Q: Which surface of the target, a bacterial DUF4440 domain-containing protein, does this minibinder cover?
The target is: MQQTDLAPDRTQDIQTLEDLNRHYVRSAEQSDAAWYQEHLAEDFLSSHRDGSIVDRAGFLQRISGPYPGTNLQAVDVQIRLVGELALIHAGFRYKSLDGKWGSGRYTDIYARRQQRWLCVSAHFNRF
The starting binder is: MKLTKEQRKEAIKIIRQKQKDNGVNLRTADDLAIAVASDTFYKLKGIYGELLTKEEFLELLIEA

Computed backbone of the complex, before any changes:
Amino acid sequence: MQQTDLAPDRTQDIQTLEDLNRHYVRSAEQSDAAWYQEHLAEDFLSSHRDGSIVDRAGFLQRISGPYPGTNLQAVDVQIRLVGELALIHAGFRYKSLDGKWGSGRYTDIYARRQQRWLCVSAHFNRF
Amino acid sequence: MKLTKEQRKEAIKIIRQKQKDNGVNLRTADDLAIAVASDTFYKLKGIYGELLTKEEFLELLIEA
């Protein structure tokens, strides 16, 4: 119990965000658009290594198709609460269909809206 | 329900053309390949409907 006396909501928030990160990663590999429909904010934008910005509708279309890889894993996950926002910093690893391993890092930003954490921003950098 | 051999040949032609047009290897999981693979899947799904599953599409990517 304790320290937690001064931050009980923060502890629950971290646990919630850890769960959201696990589902985000699993849903990408499984092409589970329904999870993203529930957890991406209406104003969600993602920035990608190729210089593009993709909005919620474009992201949902992209991830609803087959994911051409396996073994997608988040690594070195760090969750930071900053006011009403939460930032998830993580690395990721994956195996492409051609058998090669890849990696990258991402930062996801969640905002608390109507008592729920919704992802409002993502930035991906594949190495 | 599965694509016939001739339907698979046609699907592979479309996949190869998409790879050529976009300068991409659809067997990779980088951002451009993911985007193009998704677009290609929906194009083929529009042609073949329930005959094309995500799993069968991934097999076609490997073959192409």

A: The site spans a loop from Gly65 to Gly69, the helix just before it, and a nearby loop carrying Leu97 and Asp98. Strand residues such as His48, Tyr94 and Arg126 also belong to it. All structures and effects here are computed, judged from how a model rates the interface, with nothing measured in a lab.

Q: What does Leu26Phe+Lys54Trp+Leu58Arg do to the starting binder?

A: It is predicted to weaken binding. The mutations enlarge a loop residue and two residues in the binder's third helix. Neither the start nor this candidate docks convincingly, so contacts offer no explanation.

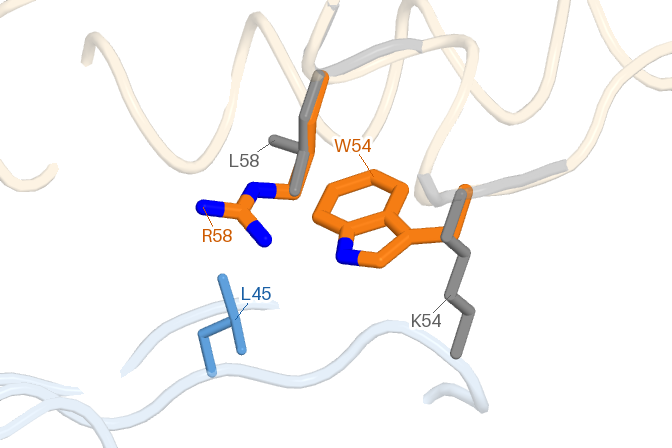
Lys54Trp and Leu58Arg near target Leu45, with the old binder laid onto the new pose, old side chains gray, new ones orange and target residues blue. Only one of the repeated predictions is pictured each time, with dashes for its possible hydrogen bonds; a bond that most other predictions lack is treated as absent in the text.

Q: And Leu26Tyr+Ala29Pro+Leu58Ser?

A: This is predicted to be harmful. Proline stiffens the binder's loop and serine removes hydrophobic bulk from its third helix, but the placement remains too uncertain to assign a cause. The start stays the running best.

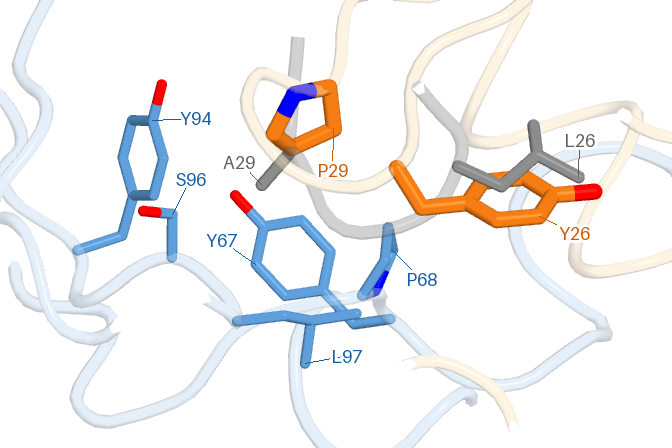
Ala29Pro and Leu26Tyr beside target Tyr67, Pro68, Tyr94 and Leu97.

Q: What about Ala29Gln alone?

A: It is predicted to strengthen binding and becomes the running best. The binder now has a credible position. Its Gln29 lies against target Tyr67, Pro68 and Tyr94, hydrogen bonding to Tyr67 and the backbone of Pro68. Glutamine probably suits this spot because it reaches along the rings and ends in an amide, which alanine lacks.

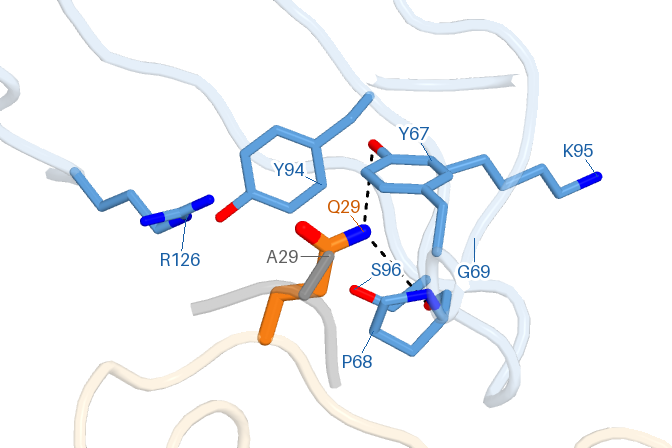
Ala29Gln among target Tyr67, Pro68 and Tyr94.

Q: How does Asp31Arg, in the second helix, fare?

A: It is predicted to weaken binding sharply. Binder Asp31 forms a salt bridge with target Arg126, and with the mutation the docking becomes unreliable. Replacing an attraction with two facing positive charges is the likely cause.

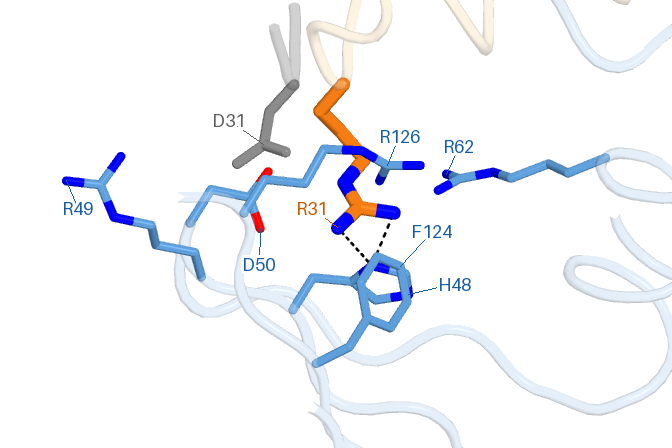
Asp31Arg near target His48, Asp50 and Arg126.

Q: What happens with Gln29Leu?

A: The mutation is predicted to be harmful, and the binder no longer finds a clear position. Leucine has similar bulk but cannot make glutamine's hydrogen bonds to target Tyr67 and Pro68, which suggests that filling the space is insufficient.

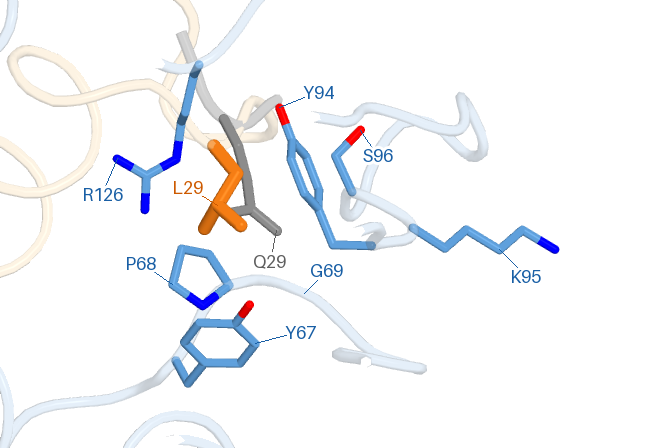
Gln29Leu beside target Tyr67, Pro68 and Tyr94.

Q: What of Arg27Lys+Phe41Trp?

A: The pair is predicted to strengthen binding greatly, making it the running best. Like the arginine, binder Lys27 rests against target Leu97 and Asp98 and pairs with them backbone to backbone. Binder Trp41 covers target Gly65 and Pro66, as phenylalanine does.

Elsewhere, binder Tyr42 loses a hydrogen bond to the target's Gly65 backbone, and binder Leu58 leaves target Pro68. A broader ring may cover the loop better, but the contacts don't explain the gain, and neither mutation can be credited alone.

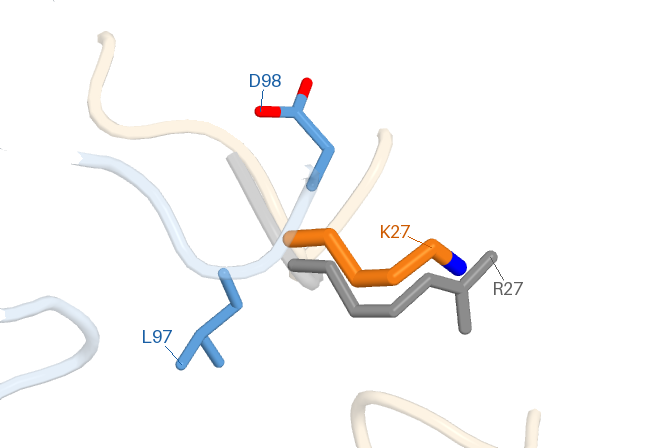
Arg27Lys beside target Leu97 and Asp98.

Q: How does Thr28Val+Leu61Phe compare?

A: It is predicted to be very harmful. In the running best, binder Thr28 only grazes target Ser96 and Asp98, while binder Leu61 sits against target Leu97. The candidate has no dependable placement. Either the missing hydroxyl or the bulkier ring could be responsible.

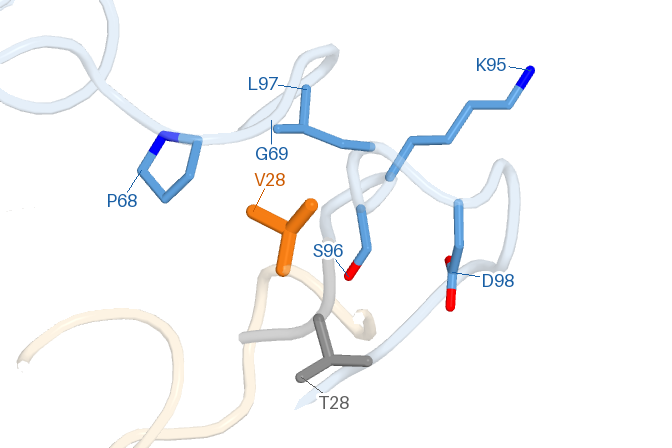
Thr28Val near target Ser96 and Asp98, with the candidate laid onto the earlier design's pose.

Q: And Asp31Glu+Leu58Phe?

A: These are predicted to weaken binding severely. Binder Asp31 bridges to target Arg126 while lying close to the similarly charged target Asp50, and binder Leu58 touches target Pro66. After the mutations, the docking is uncertain. Glutamate keeps the charge, so its extra length may fit poorly, though the phenylalanine could equally be at fault.

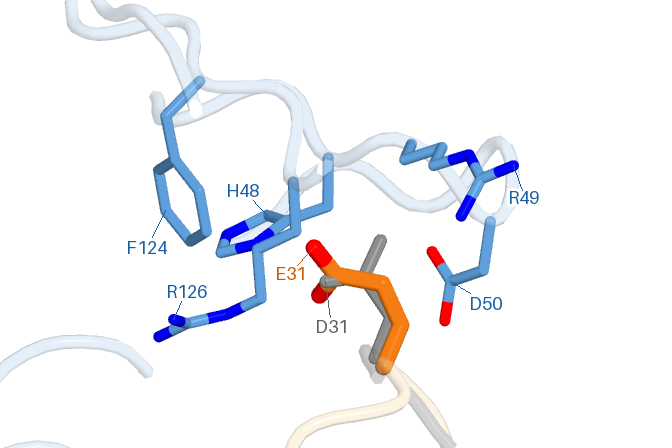
Asp31Glu among target His48, Asp50 and Arg126.

Q: What comes of Thr28Lys+Ala37Ser+Tyr42His?

A: The combination is predicted to be helpful, and all three carry into the running best. Binder Tyr42 contacts target Gln61 and hydrogen bonds to its backbone, whereas the smaller His42 bonds to target Ser64. Binder Lys28 remains peripheral, and binder Ser37 now brushes target Pro66 and Pro68.

Binder Asp31 also gains a hydrogen bond to target His48, and binder Ala35 meets target Arg62, while binder Lys54 loses its hold on target Ser64 and Gly65. The benefit may come from this wider resettling.

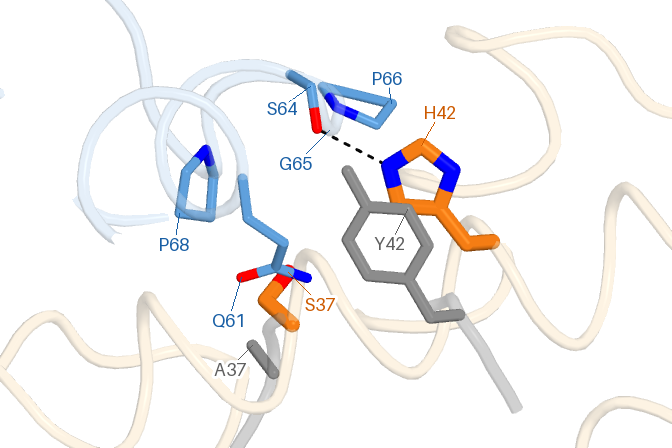
Tyr42His and Ala37Ser near target Gln61, Ser64, Pro66 and Pro68.

Q: What about Ile34Leu+Lys43Glu+Leu44Ile, all in the second helix?

A: This candidate is predicted to strengthen binding and takes over as the running best. Binder Ile34 touches target Arg126, and Leu34 reaches target Pro68 as well, perhaps because leucine branches farther from the backbone. Binder positions 43 and 44 make no lasting target contact before or after, though they could act indirectly.

Binder His42 picks up target Gln61, and binder Lys54 regains the target's Ser64 backbone. In exchange, the Asp31 hydrogen bond to target His48 goes, as do the links from binder Ala35 to target Arg62 and binder Ser38 to target Gly65.

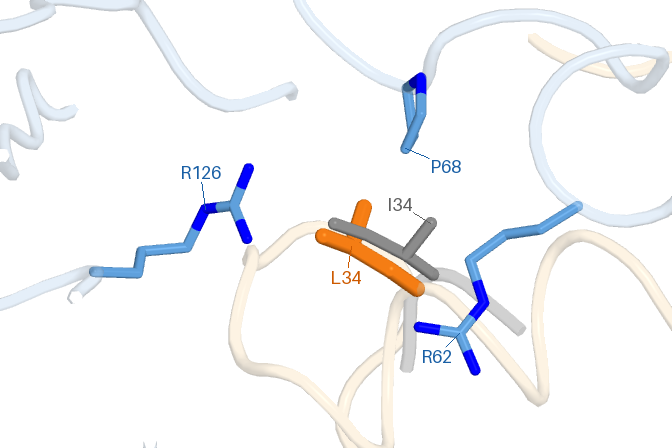
Ile34Leu with target Arg62, Pro68 and Arg126.

Q: What does Leu26Ala do in the binder's loop?

A: It is predicted to be very harmful, although both side chains only skim target Pro68 and Leu97. Binder Lys54 loses its hydrogen bond to the target's Ser64 backbone, and binder Ser38 gains one to that of Arg62. These shifts hardly explain so large an effect. Leucine may support the shape of the binder's own loop.

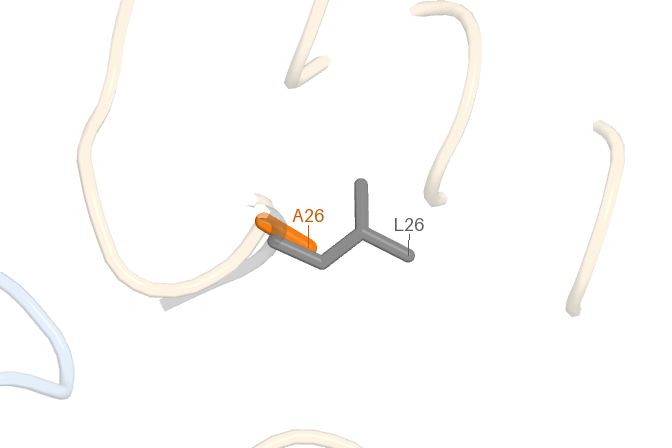
Leu26Ala, with no target residue close enough to be drawn.

Q: And Asp30Glu+Ser38Glu?

A: Predicted binding weakens greatly, and the complex becomes poorly defined. Binder Asp30 makes only glancing contact with target Arg126, but binder Ser38 sits against target Arg62 and hydrogen bonds to the target's Gln61 backbone. Glutamate may be too large there, even beside an arginine, although the effect of Asp30Glu cannot be separated.

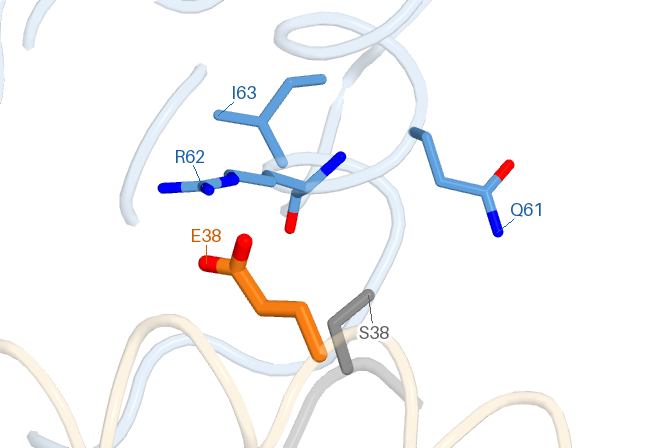
Ser38Glu beside target Gln61, Arg62 and Ile63.

Q: What happens on reverting with Gln29Ala?

A: This is predicted to weaken binding substantially. Alanine still touches target Tyr67 and Tyr94, and its backbone bonds to target Ser96 and Arg126 instead of Tyr94. However, the hydrogen bonds to target Tyr67 and Pro68 disappear, and binder Asp31 and Leu34 lose target Asp50 and Arg126, respectively. Together with the leucine result, this points to the amide as an anchor.

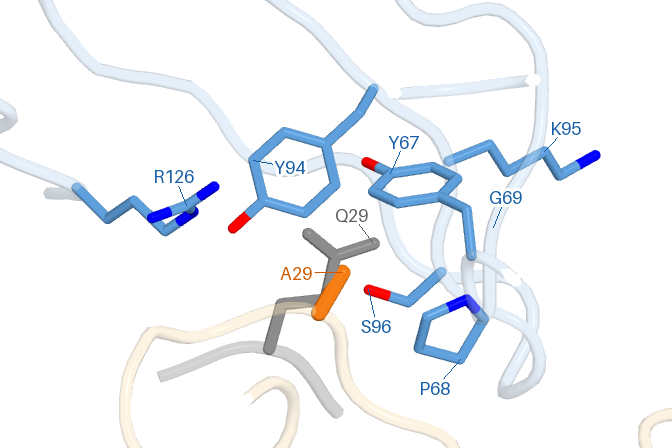
Gln29Ala among target Tyr67, Pro68, Tyr94, Ser96 and Arg126.

Q: How does Leu34Asn+Lys54Arg+Phe57Leu fare?

A: It is predicted to be strongly harmful, leaving no trustworthy docking. Each mutation alters a contact. Binder Leu34 lies against target Pro68 and Arg126, binder Lys54 bonds to the backbone of target Ser31 and Ser64, and both Lys54 and binder Phe57 touch target Pro66. Less hydrophobic cover for the prolines is a plausible cause, but no single mutation is isolated.

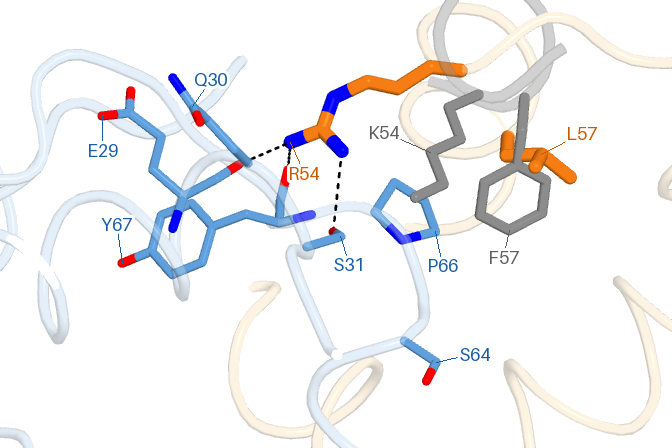
Lys54Arg and Phe57Leu near target Ser31, Ser64 and Pro66.

Q: What about Lys27His?

A: It is predicted to weaken binding. Lysine engages both target Leu97 and Asp98, whereas histidine keeps the contact and backbone pairing only with Leu97. Binder Lys28 forms a salt bridge with target Asp98, apparently without making up the loss.

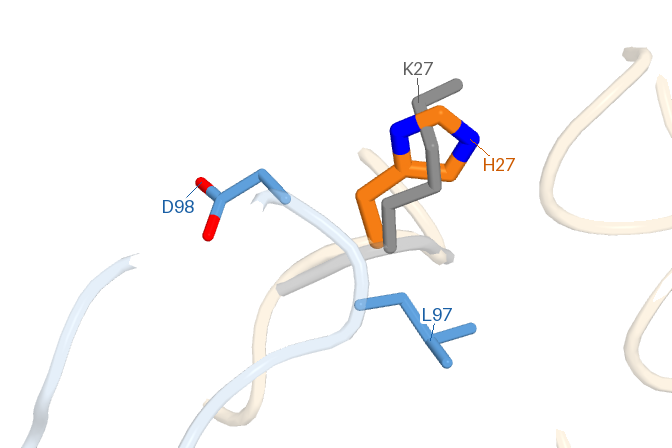
Lys27His beside target Leu97 and Asp98.

Q: And Lys27Ile?

A: That is also predicted to be harmful. Isoleucine preserves the contacts and backbone pairing with target Leu97 and Asp98, and binder Ser38 gains a hydrogen bond to the target's Arg62 backbone, so contacts don't account for the drop. Both replacements suggest that a flexible, positive side chain suits the neighborhood of Asp98.

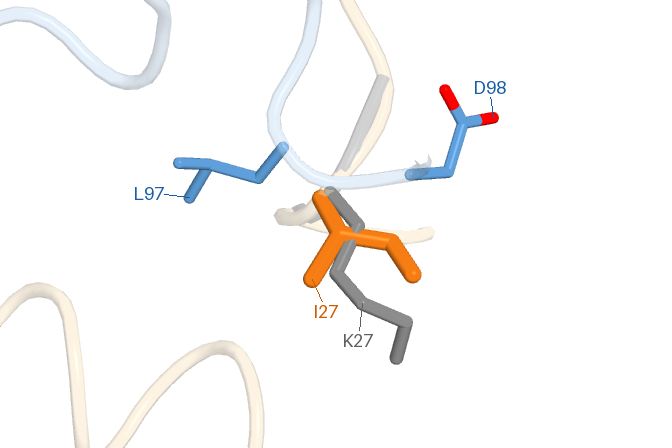
Lys27Ile beside target Leu97 and Asp98.

Q: What does Ser38Ala+Trp41Tyr do?

A: It is predicted to be harmless, with no clear gain, so the running best stands. Binder Ala38 still touches target Arg62 but loses serine's hydrogen bond to target Gln61. Binder Tyr41 covers target Gly65 and Pro66 as tryptophan does, and binder Lys28 comes near the like charge of target Lys100. Unless the effects cancel, a small residue and an aromatic ring seem sufficient at these two positions.

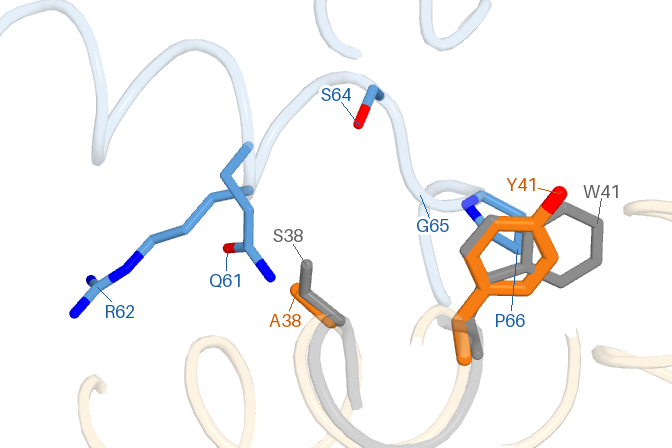
Trp41Tyr and Ser38Ala near target Gln61, Arg62, Gly65 and Pro66.

Q: What about Phe57Asp, in the third helix?

A: It is predicted to weaken binding drastically. Binder Phe57 lies against target Pro66, and with aspartate the binder has no convincing position. Aromatic rings pair well with proline, so a short, charged side chain probably removes that fit and may also disturb the binder's fold.

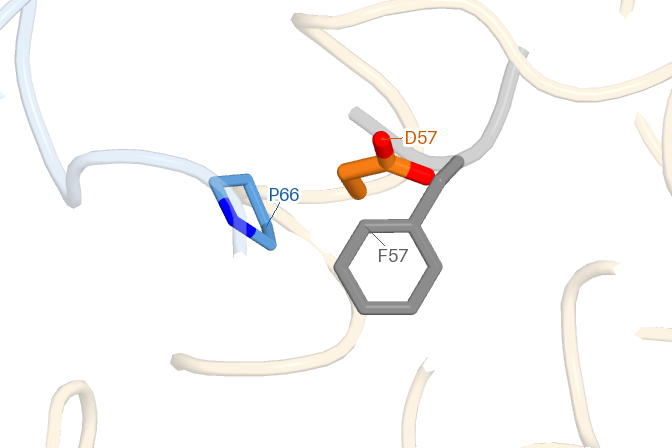
Phe57Asp beside target Pro66.

Q: And Lys27Pro+Lys54Phe+Phe57Ala?

A: The set is predicted to be very harmful, and the docking is again unresolved. Proline lacks the backbone NH that could pair with the target's Leu97–Asp98 loop. Phenylalanine cannot make lysine's side-chain hydrogen bonds near target Ser31 and Ser64, and alanine removes the ring beside target Pro66. Any of these could contribute.

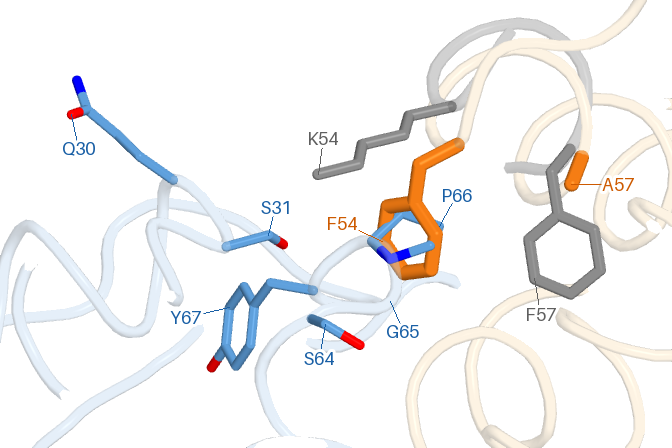
Lys54Phe and Phe57Ala near target Ser31, Ser64 and Pro66, with the candidate laid onto the earlier design's pose.

Q: Which design is best overall?

A: It is the one carrying Arg27Lys+Thr28Lys+Ala29Gln+Ile34Leu+Ala37Ser+Phe41Trp+Tyr42His+Lys43Glu+Leu44Ile. It is predicted to bind far more strongly than the start, with a confidently modelled interface.
Its sequence is: MKLTKEQRKEAIKIIRQKQKDNGVNLKKQDDLALAVSSDTWHEIKGIYGELLTKEEFLELLIEA

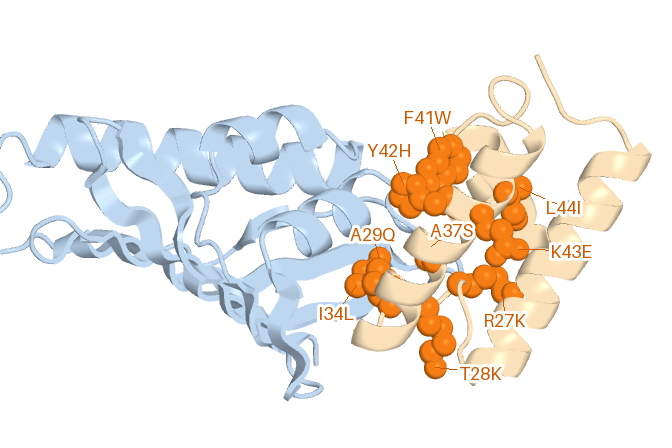
The whole final complex, with the target pale blue, the binder pale orange and side chains that differ from the start as orange spheres.

Q: So what does this target want from a binder?

A: The predictions favor a binder loop with glutamine at 29, hydrogen bonding to target Tyr67 and Pro68, and lysine at 27, paired with target Leu97 and Asp98. They also favor aspartate at binder position 31 facing target Arg126, and phenylalanine at 57 against target Pro66. Leucine at binder position 26 matters despite its slight contact.

Evidence from combined mutations is less certain. It supports a small residue at binder position 38, tryptophan or tyrosine at 41 over target Gly65 and Pro66, and polar His42 and Lys54 reaching target Ser64. Binder Leu34 and Leu58 cover the target's prolines, while binder Leu61 and Ile62 meet target Leu97.

On the binder, the predictions argue against losing the amide at 29, reversing the charge at 31, placing histidine or isoleucine at 27, shrinking Leu26, or replacing the ring at 57 with an acid.